# Reading the interface of a minibinder and a Lacticaseibacillus helix-turn-helix protein

The target was an HTH cro/C1-type domain-containing protein from Lacticaseibacillus, and the binder an 87-residue minibinder. Every structure and binding effect described here was computed rather than measured.

Target sequence: MARVNAERLADLRHEQPKTRQVDIAKMLGIGTSTYSMYEQGLREPDDETKIKIAQYFHVSVDYLVGNSDLRTPHPTRSIDTELTALRHQLRDTSAKPMYHGQELTAPVRKSLAALLDGVVSAADALTENDD

Starting binder: MEDLTPAEREELFFKVVDKFQNSEDKEDYDENADDYLNLLIQLIYLSGADEAQMDELDDADDKWFDEGLANEEFLNAYYEIFKKLIQ

Co-folded model of the target and the binder:
């Protein structure tokens, strides 16, 4: 796992103006001096601590270590993209979609795909008037 | 900061310790405490602390807060490490 970008880490905390280094250190179960060193680039946290820091700030580890400029790999969920992917899985004969640990049968897949078509049609109709 | 002599670093160290101990306004202290801590750690690091000496700062952190303020025991522990480095 790559090294933490110390400037990026400090910026994340400064976006929370009432959050002190001691508060984050307590949450992580480490010394305040150790956390201060992470923000200054004087010490590198272990991989578990990197995950905890990323979780606290609601960013990906890739963002925290400077491998990505996107704070999360999927910062918004595109419902139309998600619905399209699911409809494709239900129609793809090579796919094995599961529900409650059981593979869906072909009749059930067909019915669910048709219901999802209706959902997409309704969503399209409902959003046309939001200008 | 890298350009400071050992004597200038010690003077700055004591000024920061004074701010920790003599803040007139708790809310102003809480707002600036991270900057003060960062400065103390930087002074210790730039004075040549090795990894074991930096690890000793974690032991001092257990002394950080009775009642939510940096206390004399915490600051003395930091100074004892710092003093070894500037002599």
């Amino acid at each position: 796992m790559a090294r933490v970008n110390a400037e990026r880490l400090a910026d994340l905390r400064h976006e929370q103006p009432k959050t002190r280094q001691v508060d984050i250190a307590k949450m992580l179960g480490i010394g305040t001096s150790t956390y201060s060193m992470y923000e200054q680039g004087l010490r590198e946290p272990d991989d578990e601590t990197k995950i905890k820091i990323a979780q606290y700030f609601h960013v990906s580890v890739d963002y925290l270590v400077g491998n990505s400029d996107l704070r999360t790999p999927h910062p918004t969920r595109s419902i139309d993209t998600e619905l399209t992917a699911l409809r494709h899985q239900l129609r793809d004969t090579s796919a094995k979609p599961m529900y409650h640990g059981q593979e869906l049968t072909a009749p059930v897949r067909k019915s669910l795909a048709a219901l999802l078509d209706g959902v997409v049609s309704a969503a399209d109709a409902l959003t046309e008037n939001d200008d | 900061m890298e350009d400071l002599t050992p004597a200038e670093r010690e003077e700055l160290f004591f000024k920061v310790v004074d701010k920790f101990q003599n803040s007139e306004d708790k809310e102003d202290y809480d707002e600036n405490a991270d900057d003060y801590l960062n400065l103390l750690i930087q002074l210790i690091y730039l004075s040549g602390a090795d990894e074991a000496q930096m690890d000793e700062l974690d032991d001092a952190d257990d002394k950080w807060f009775d009642e939510g303020l940096a206390n004399e025991e915490f600051l003395n522990a930091y100074y004892e490490i710092f003093k070894k480095l500037i002599q």

The starting design met the target mainly through two helices. On binder helix 2, Asp34 formed a salt bridge with target Arg13, Asn38 hydrogen-bonded to target Gln21 and Ser36, and Tyr45 rested on target Leu42. On helix 3, Met54 lay against target Met37, Asp58 and Asp61 hydrogen-bonded around target Ser33, and Phe65 leaned on target Val22.

Each round made one or more swaps in the reference, the best design up to that point. Swaps always refer to binder residues.

## Round 1: Q42R

With Q42R introduced, the binder's predicted affinity rose. Gln42, on helix 2, had hydrogen-bonded to target Gln40, whereas arginine only grazed Gln40 and Leu42. However, the pose shifted: binder Tyr29 reached target Arg20, and the backbone of binder Asn38 bonded to Gln40. The gain may have come from this reseating. The design became the reference.

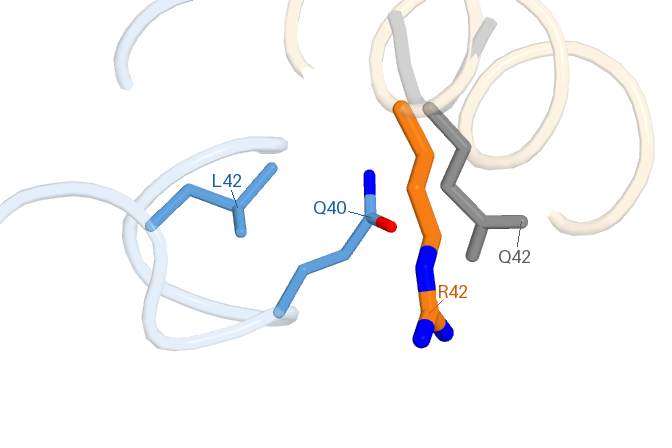
Q42R beside target Gln40 and Leu42, with the old side chain in gray, the new one in orange and target residues in blue. Dashes in these pictures mark polar contacts in a single prediction; the discussion ignores those that don't recur across predictions.

## Round 2: D34M

The prediction for D34M was far poorer binding. Asp34, on helix 2, had paired with target Arg13 and hydrogen-bonded to the backbone of Gln21. With methionine there, the binder could not be placed reliably, so no new contacts could be read. Removing a negative charge from this arginine-rich patch was the likely cause. The swap was dropped.

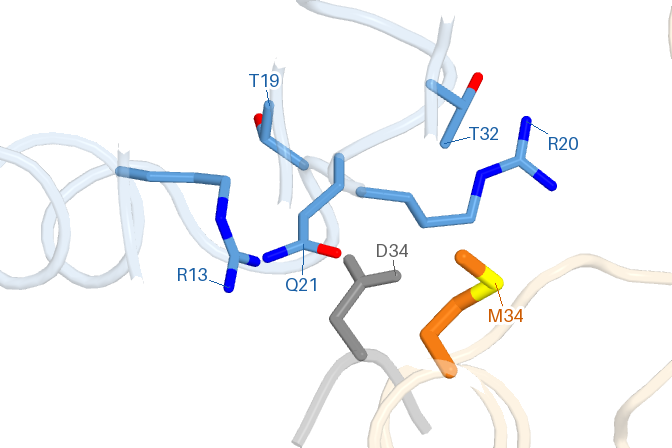
D34M with target Arg13, Thr19, Arg20, Gln21 and Thr32.

## Round 3: Y45M/L57H

Swapping in Y45M/L57H left a weaker predicted binder. Met45, on helix 2, kept the tyrosine's contact with target Leu42 and added Met37. On helix 3, His57 gave up the leucine's contact with target Ser33. New contacts elsewhere, including binder Glu51 against target Arg43, did not compensate. Either swap could have been responsible, and neither was kept.

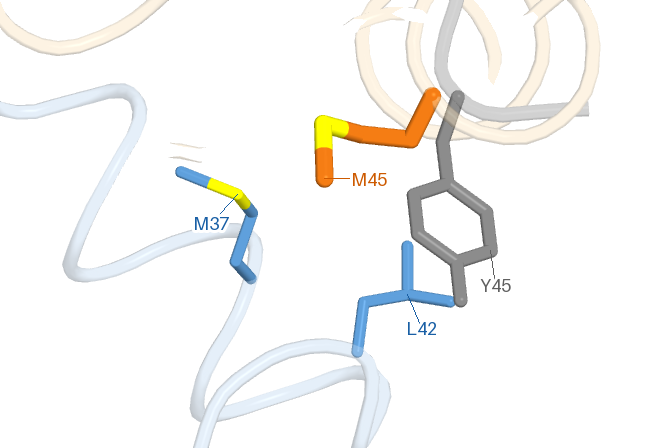
Y45M beside target Met37 and Leu42.

## Round 4: L37H/M54F/F65Y

L37H/M54F/F65Y was a predicted improvement on the reference. Leu37, on helix 2, had only brushed target Thr32; histidine settled against it and hydrogen-bonded to Gln21. On helix 3, Phe54 covered target Ser33 as well as Met37. Tyr65 retained the phenylalanine's contacts with target Val22 and Lys26, while its hydroxyl allowed a hydrogen bond to Asp23. Binder Asp62 also paired with Lys26.

Each swap added a contact, so the credit could not be divided. All three entered the reference.

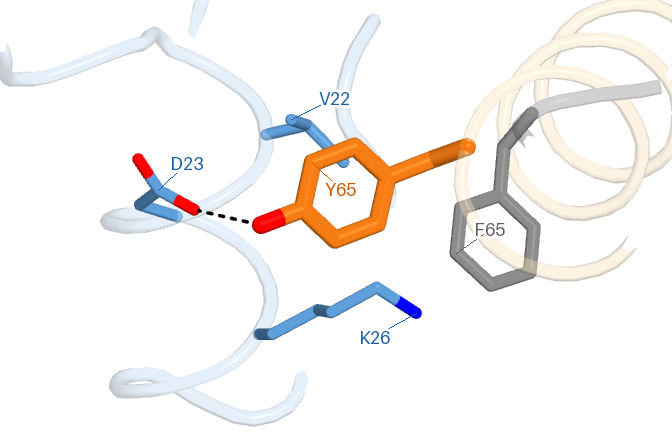
F65Y with target Val22, Asp23 and Lys26, the old binder laid onto the new pose.

## Round 5: D34M/E80R

With D34M/E80R in place, modelled affinity fell. Met34 still lay against target Arg13 and Arg20, but lacked the salt bridge and the bond to the Gln21 backbone. Binder Asp35 also lost its bonds to target Arg13 and His14, and binder His37 its bond to Gln21. Position 80, on helix 4, made no lasting contact in either form, which pointed to D34M as the likelier cause. The reference stood.

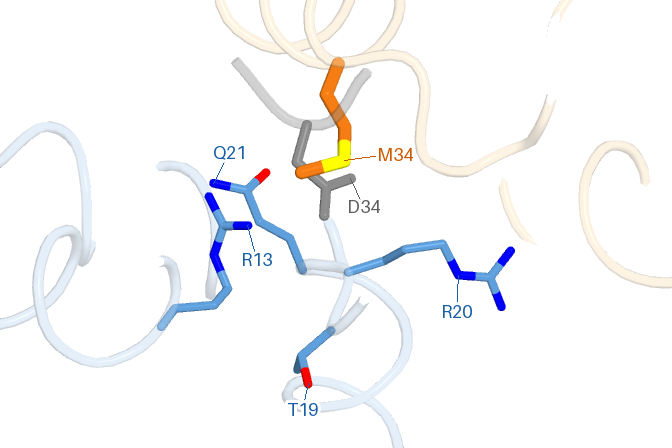
D34M among target Arg13, Thr19, Arg20 and Gln21.

## Round 6: D34M/Y45H

Binding was expected to be poorer with D34M/Y45H. His45 touched target Met37 and Leu42, just as tyrosine had. Met34 lay against target Arg20 and Gln21 without the aspartate's polar bonds, and binder Asp35 and His37 lost the same bonds as in round 5. The repetition suggested that Asp34 also steadied its neighbours. Both swaps were discarded.

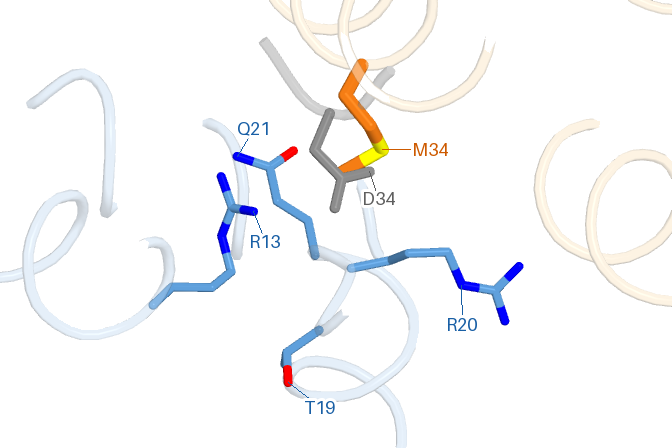
D34M next to target Arg13, Thr19, Arg20 and Gln21.

## Round 7: E31L/D61H

Swapping in E31L/D61H gave a stronger predicted binder. Glu31, on helix 2, had scarcely reached target Pro17, while leucine nestled against both Pro17 and His14. On helix 3, Asp61 had been touching only target Thr32, and histidine extended to Val22 as well.

Both swaps replaced a carboxylate with a side chain better suited to covering nonpolar surface. That plausibly outweighed binder His37 losing its contacts with target Gln21 and Thr32. This design became the reference.

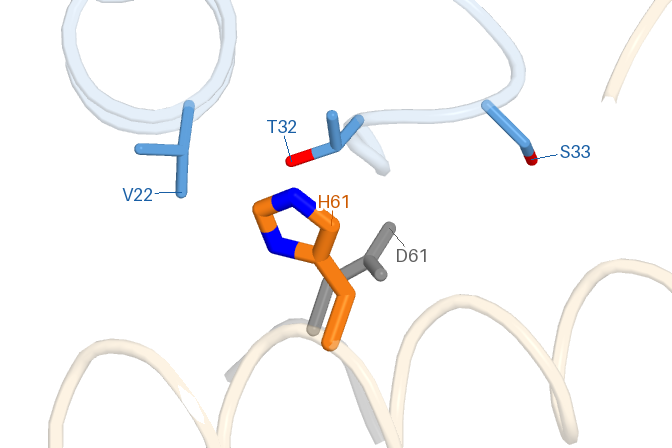
D61H with target Val22, Thr32 and Ser33.

## Round 8: Y29F/F54L/D58S

Y29F/F54L/D58S marked a large predicted regression. In a binder loop, Phe29 lost the tyrosine's faint contact with target Arg20. Leu54 held target Met37 but no longer Ser33. Ser58 still hydrogen-bonded to Ser33, but lost the aspartate's close fit against it and Gly31.

Binder Asn38, Ile41 and Arg42 shed contacts too, so the smaller side chains on helix 3 may have unsettled helix 2. None of the swaps was kept.

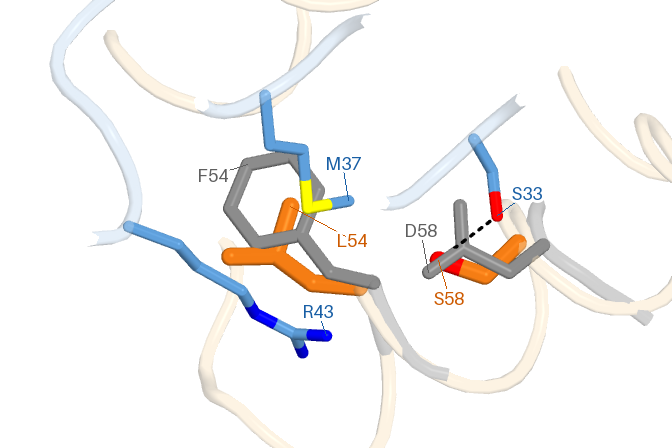
D58S and F54L with target Ser33, Met37 and Arg43, the old binder laid onto the new pose.

## Round 9: D34Y

With D34Y introduced, computed affinity dropped. In this reference, Asp34 formed salt bridges with both target Arg13 and Arg20. Tyrosine lay against Arg20 and Gln21, but lost those bridges and the bond to the Gln21 backbone. Like methionine, it offered bulk where charge seemed to matter more. Asp34 stayed.

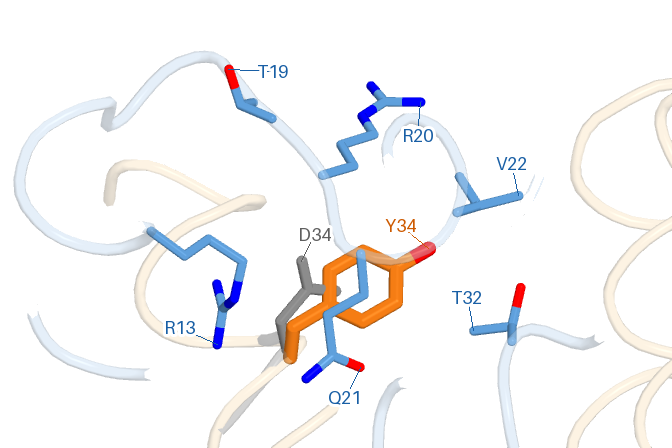
D34Y with target Arg13, Thr19, Arg20, Gln21, Val22 and Thr32.

## Round 10: N38R/E51R/H61M

Much poorer binding was predicted for N38R/E51R/H61M. Asn38 had hydrogen-bonded to target Gln21, Ser36 and Glu39. Arginine exchanged this network for a salt bridge with Glu39 and brought positive charge close to Arg13. On helix 3, Arg51 lost the glutamate's salt bridge with target Arg43, and Met61 kept Thr32 but lost Val22.

Adding positive charge near the target's arginines probably hurt, though no swap was tested alone. The reference was unchanged.

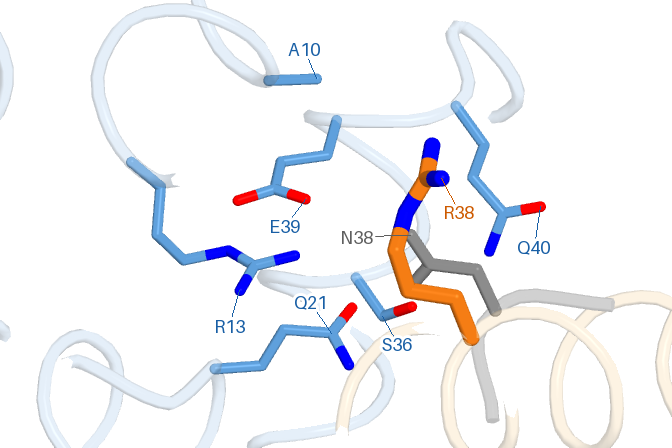
N38R among target Ala10, Arg13, Gln21, Ser36, Glu39 and Gln40.

## Round 11: L31E/D58N

L31E/D58N left the binder weaker in the prediction. Restoring Glu31 reduced the contacts with target His14 and Pro17 to a graze, and binder Asp34 lost target Arg20. Asn58 hydrogen-bonded more widely than aspartate, along target Thr32, Ser33 and Thr34. Those extra bonds evidently did not offset the loss of the leucine, the charge at 58, or both. Neither swap was retained.

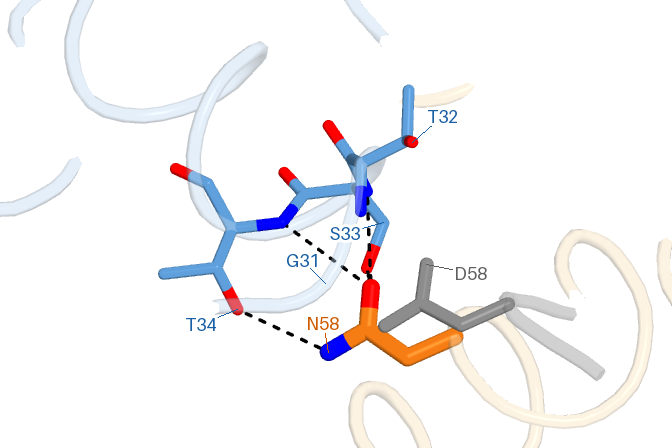
D58N beside target Gly31, Thr32, Ser33 and Thr34.

## Round 12: Y29F/F54D/D58E

Y29F/F54D/D58E fell far behind the reference in predicted binding. Phe29 again made no lasting contact. Asp54 abandoned target Ser33 and Met37 for a salt bridge with Arg43, while binder Glu51 lost its own bridge to that arginine. Glu58 touched target Gly31 but no longer bonded to Ser33, suggesting that the right charge was insufficient on a longer side chain. All three were dropped.

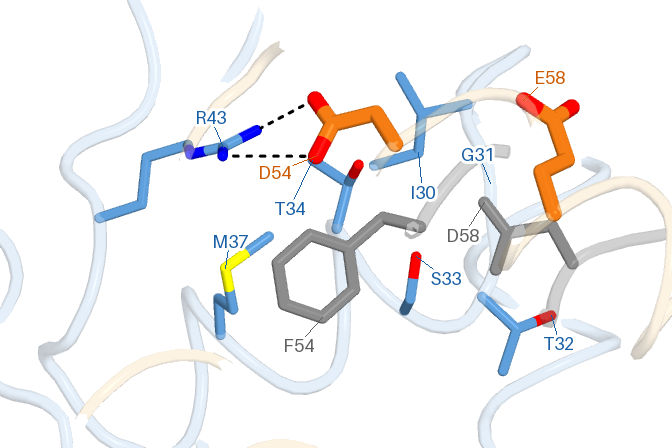
D58E and F54D with target Ile30, Gly31, Thr32, Ser33, Thr34, Met37 and Arg43.

## Round 13: E24L/L31F/I41A

With E24L/L31F/I41A introduced, predicted affinity declined. Leu24, in a loop, lost the glutamate's slight contact with target Arg20. Phe31 reached target Pro17 but not His14. On helix 2, Ile41 had fitted against target Ser33 and Ser36, whereas the small alanine only skimmed Ser36 and Gln40. Binder Asp34 also lost its bridge to Arg20. A looser fit was a plausible explanation, and the reference stood.

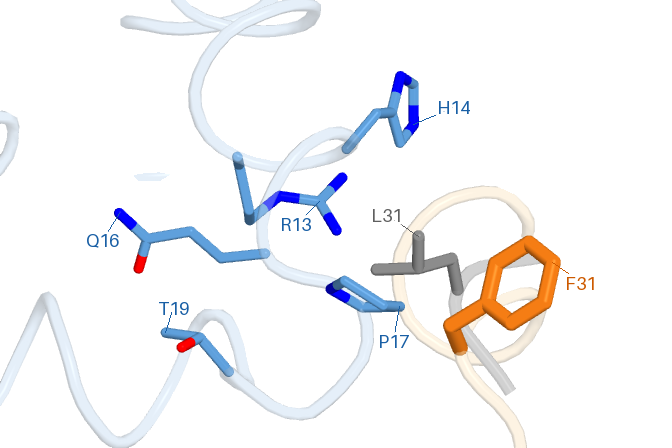
L31F with target Arg13, His14, Gln16, Pro17 and Thr19.

## Round 14: D58L

D58L was expected to make binding far poorer. Asp58 had hydrogen-bonded to both the side chain and backbone of target Ser33. Leucine, which has no polar group, lay against Met37 instead. Binder Glu51, Phe54 and His61 each lost a contact as well. This lone swap suggested that Asp58 anchored helix 3, and it was not kept.

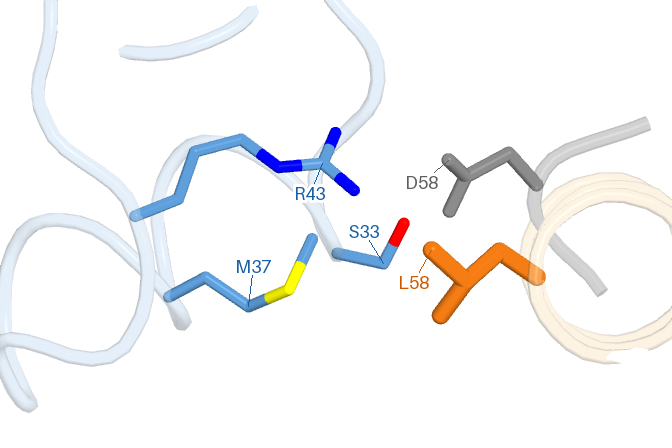
D58L with target Ser33, Met37 and Arg43, the old binder laid onto the new pose.

## Round 15: Y45W

Swapping in Y45W left an about equally good predicted binder. Tryptophan rested on target Met37 and Leu42, as tyrosine had. This nonpolar patch seemed to accept the larger ring without rewarding it. Tyr45 remained in the reference.

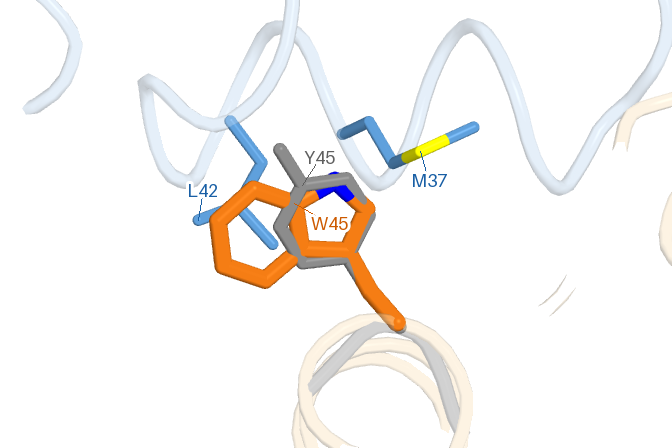
Y45W beside target Met37 and Leu42.

## Round 16: E24G/L31D/D58L

E24G/L31D/D58L was a steep predicted regression. Gly24 lost the light contact with target Arg20, and Asp31 reached neither His14 nor Pro17. Leu58 again traded the Ser33 hydrogen bonds for contact with Met37. Since D58L alone had caused a large drop, it could account for much of this one. The swaps were discarded.

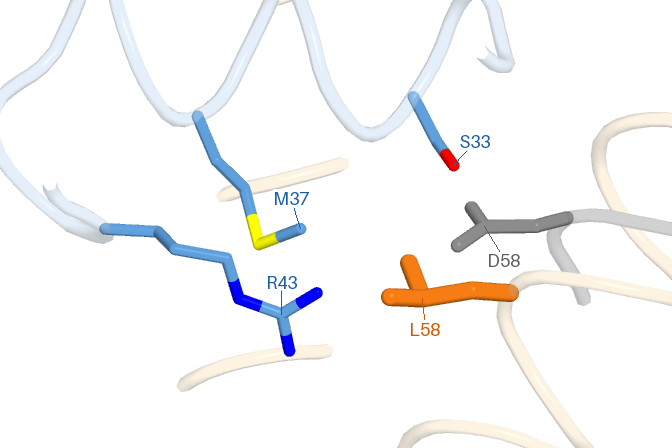
D58L near target Ser33, Met37 and Arg43, the old binder laid onto the new pose.

## What the target wants from a binder

The best design was the one from round 7, carrying E31L/L37H/Q42R/M54F/D61H/F65Y. It was predicted to bind far better than the starting design, with a confidently modelled interface.

Final binder: MEDLTPAEREELFFKVVDKFQNSEDKEDYDLNADDYHNLLIRLIYLSGADEAQFDELDDAHDKWYDEGLANEEFLNAYYEIFKKLIQ

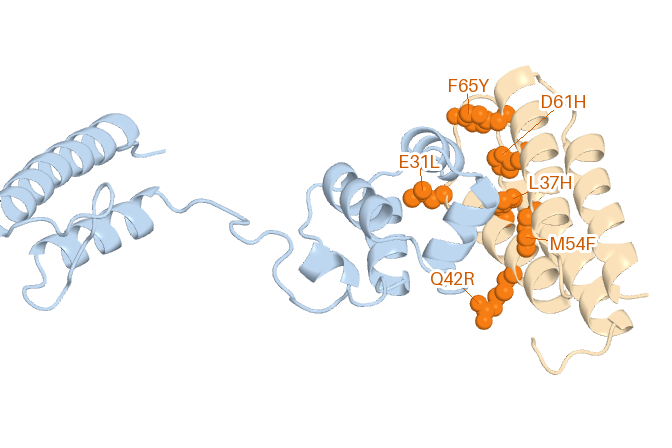
The final complex, with the target in pale blue, the binder in pale orange and side chains that differ from the start as orange spheres.

The predictions most clearly favored two binder aspartates, each tested by single swaps: Asp34, facing target Arg13 and Arg20, and Asp58, hydrogen-bonded to target Ser33. Evidence from combined swaps also supported a neutral hydrogen-bonding Asn38 among target Gln21, Ser36 and Glu39, and an acidic Glu51 opposite target Arg43.

Around these polar contacts, the favored designs covered the target with aliphatic side chains and rings: Leu31 on target His14 and Pro17, Ile41 on Ser33 and Ser36, Phe54 on Ser33 and Met37, His61 on Val22 and Thr32, and Tyr65 on Val22 with a bond to Asp23. Tyrosine and tryptophan served equally at 45. Arg42 was favored over glutamine, perhaps through its effect on the pose.

The predictions argued against replacing either aspartate, especially with a hydrophobic residue. More tentatively, they disfavored positive charge at 38 or 51, acids at 31 or 54, and smaller side chains at 41 or 54.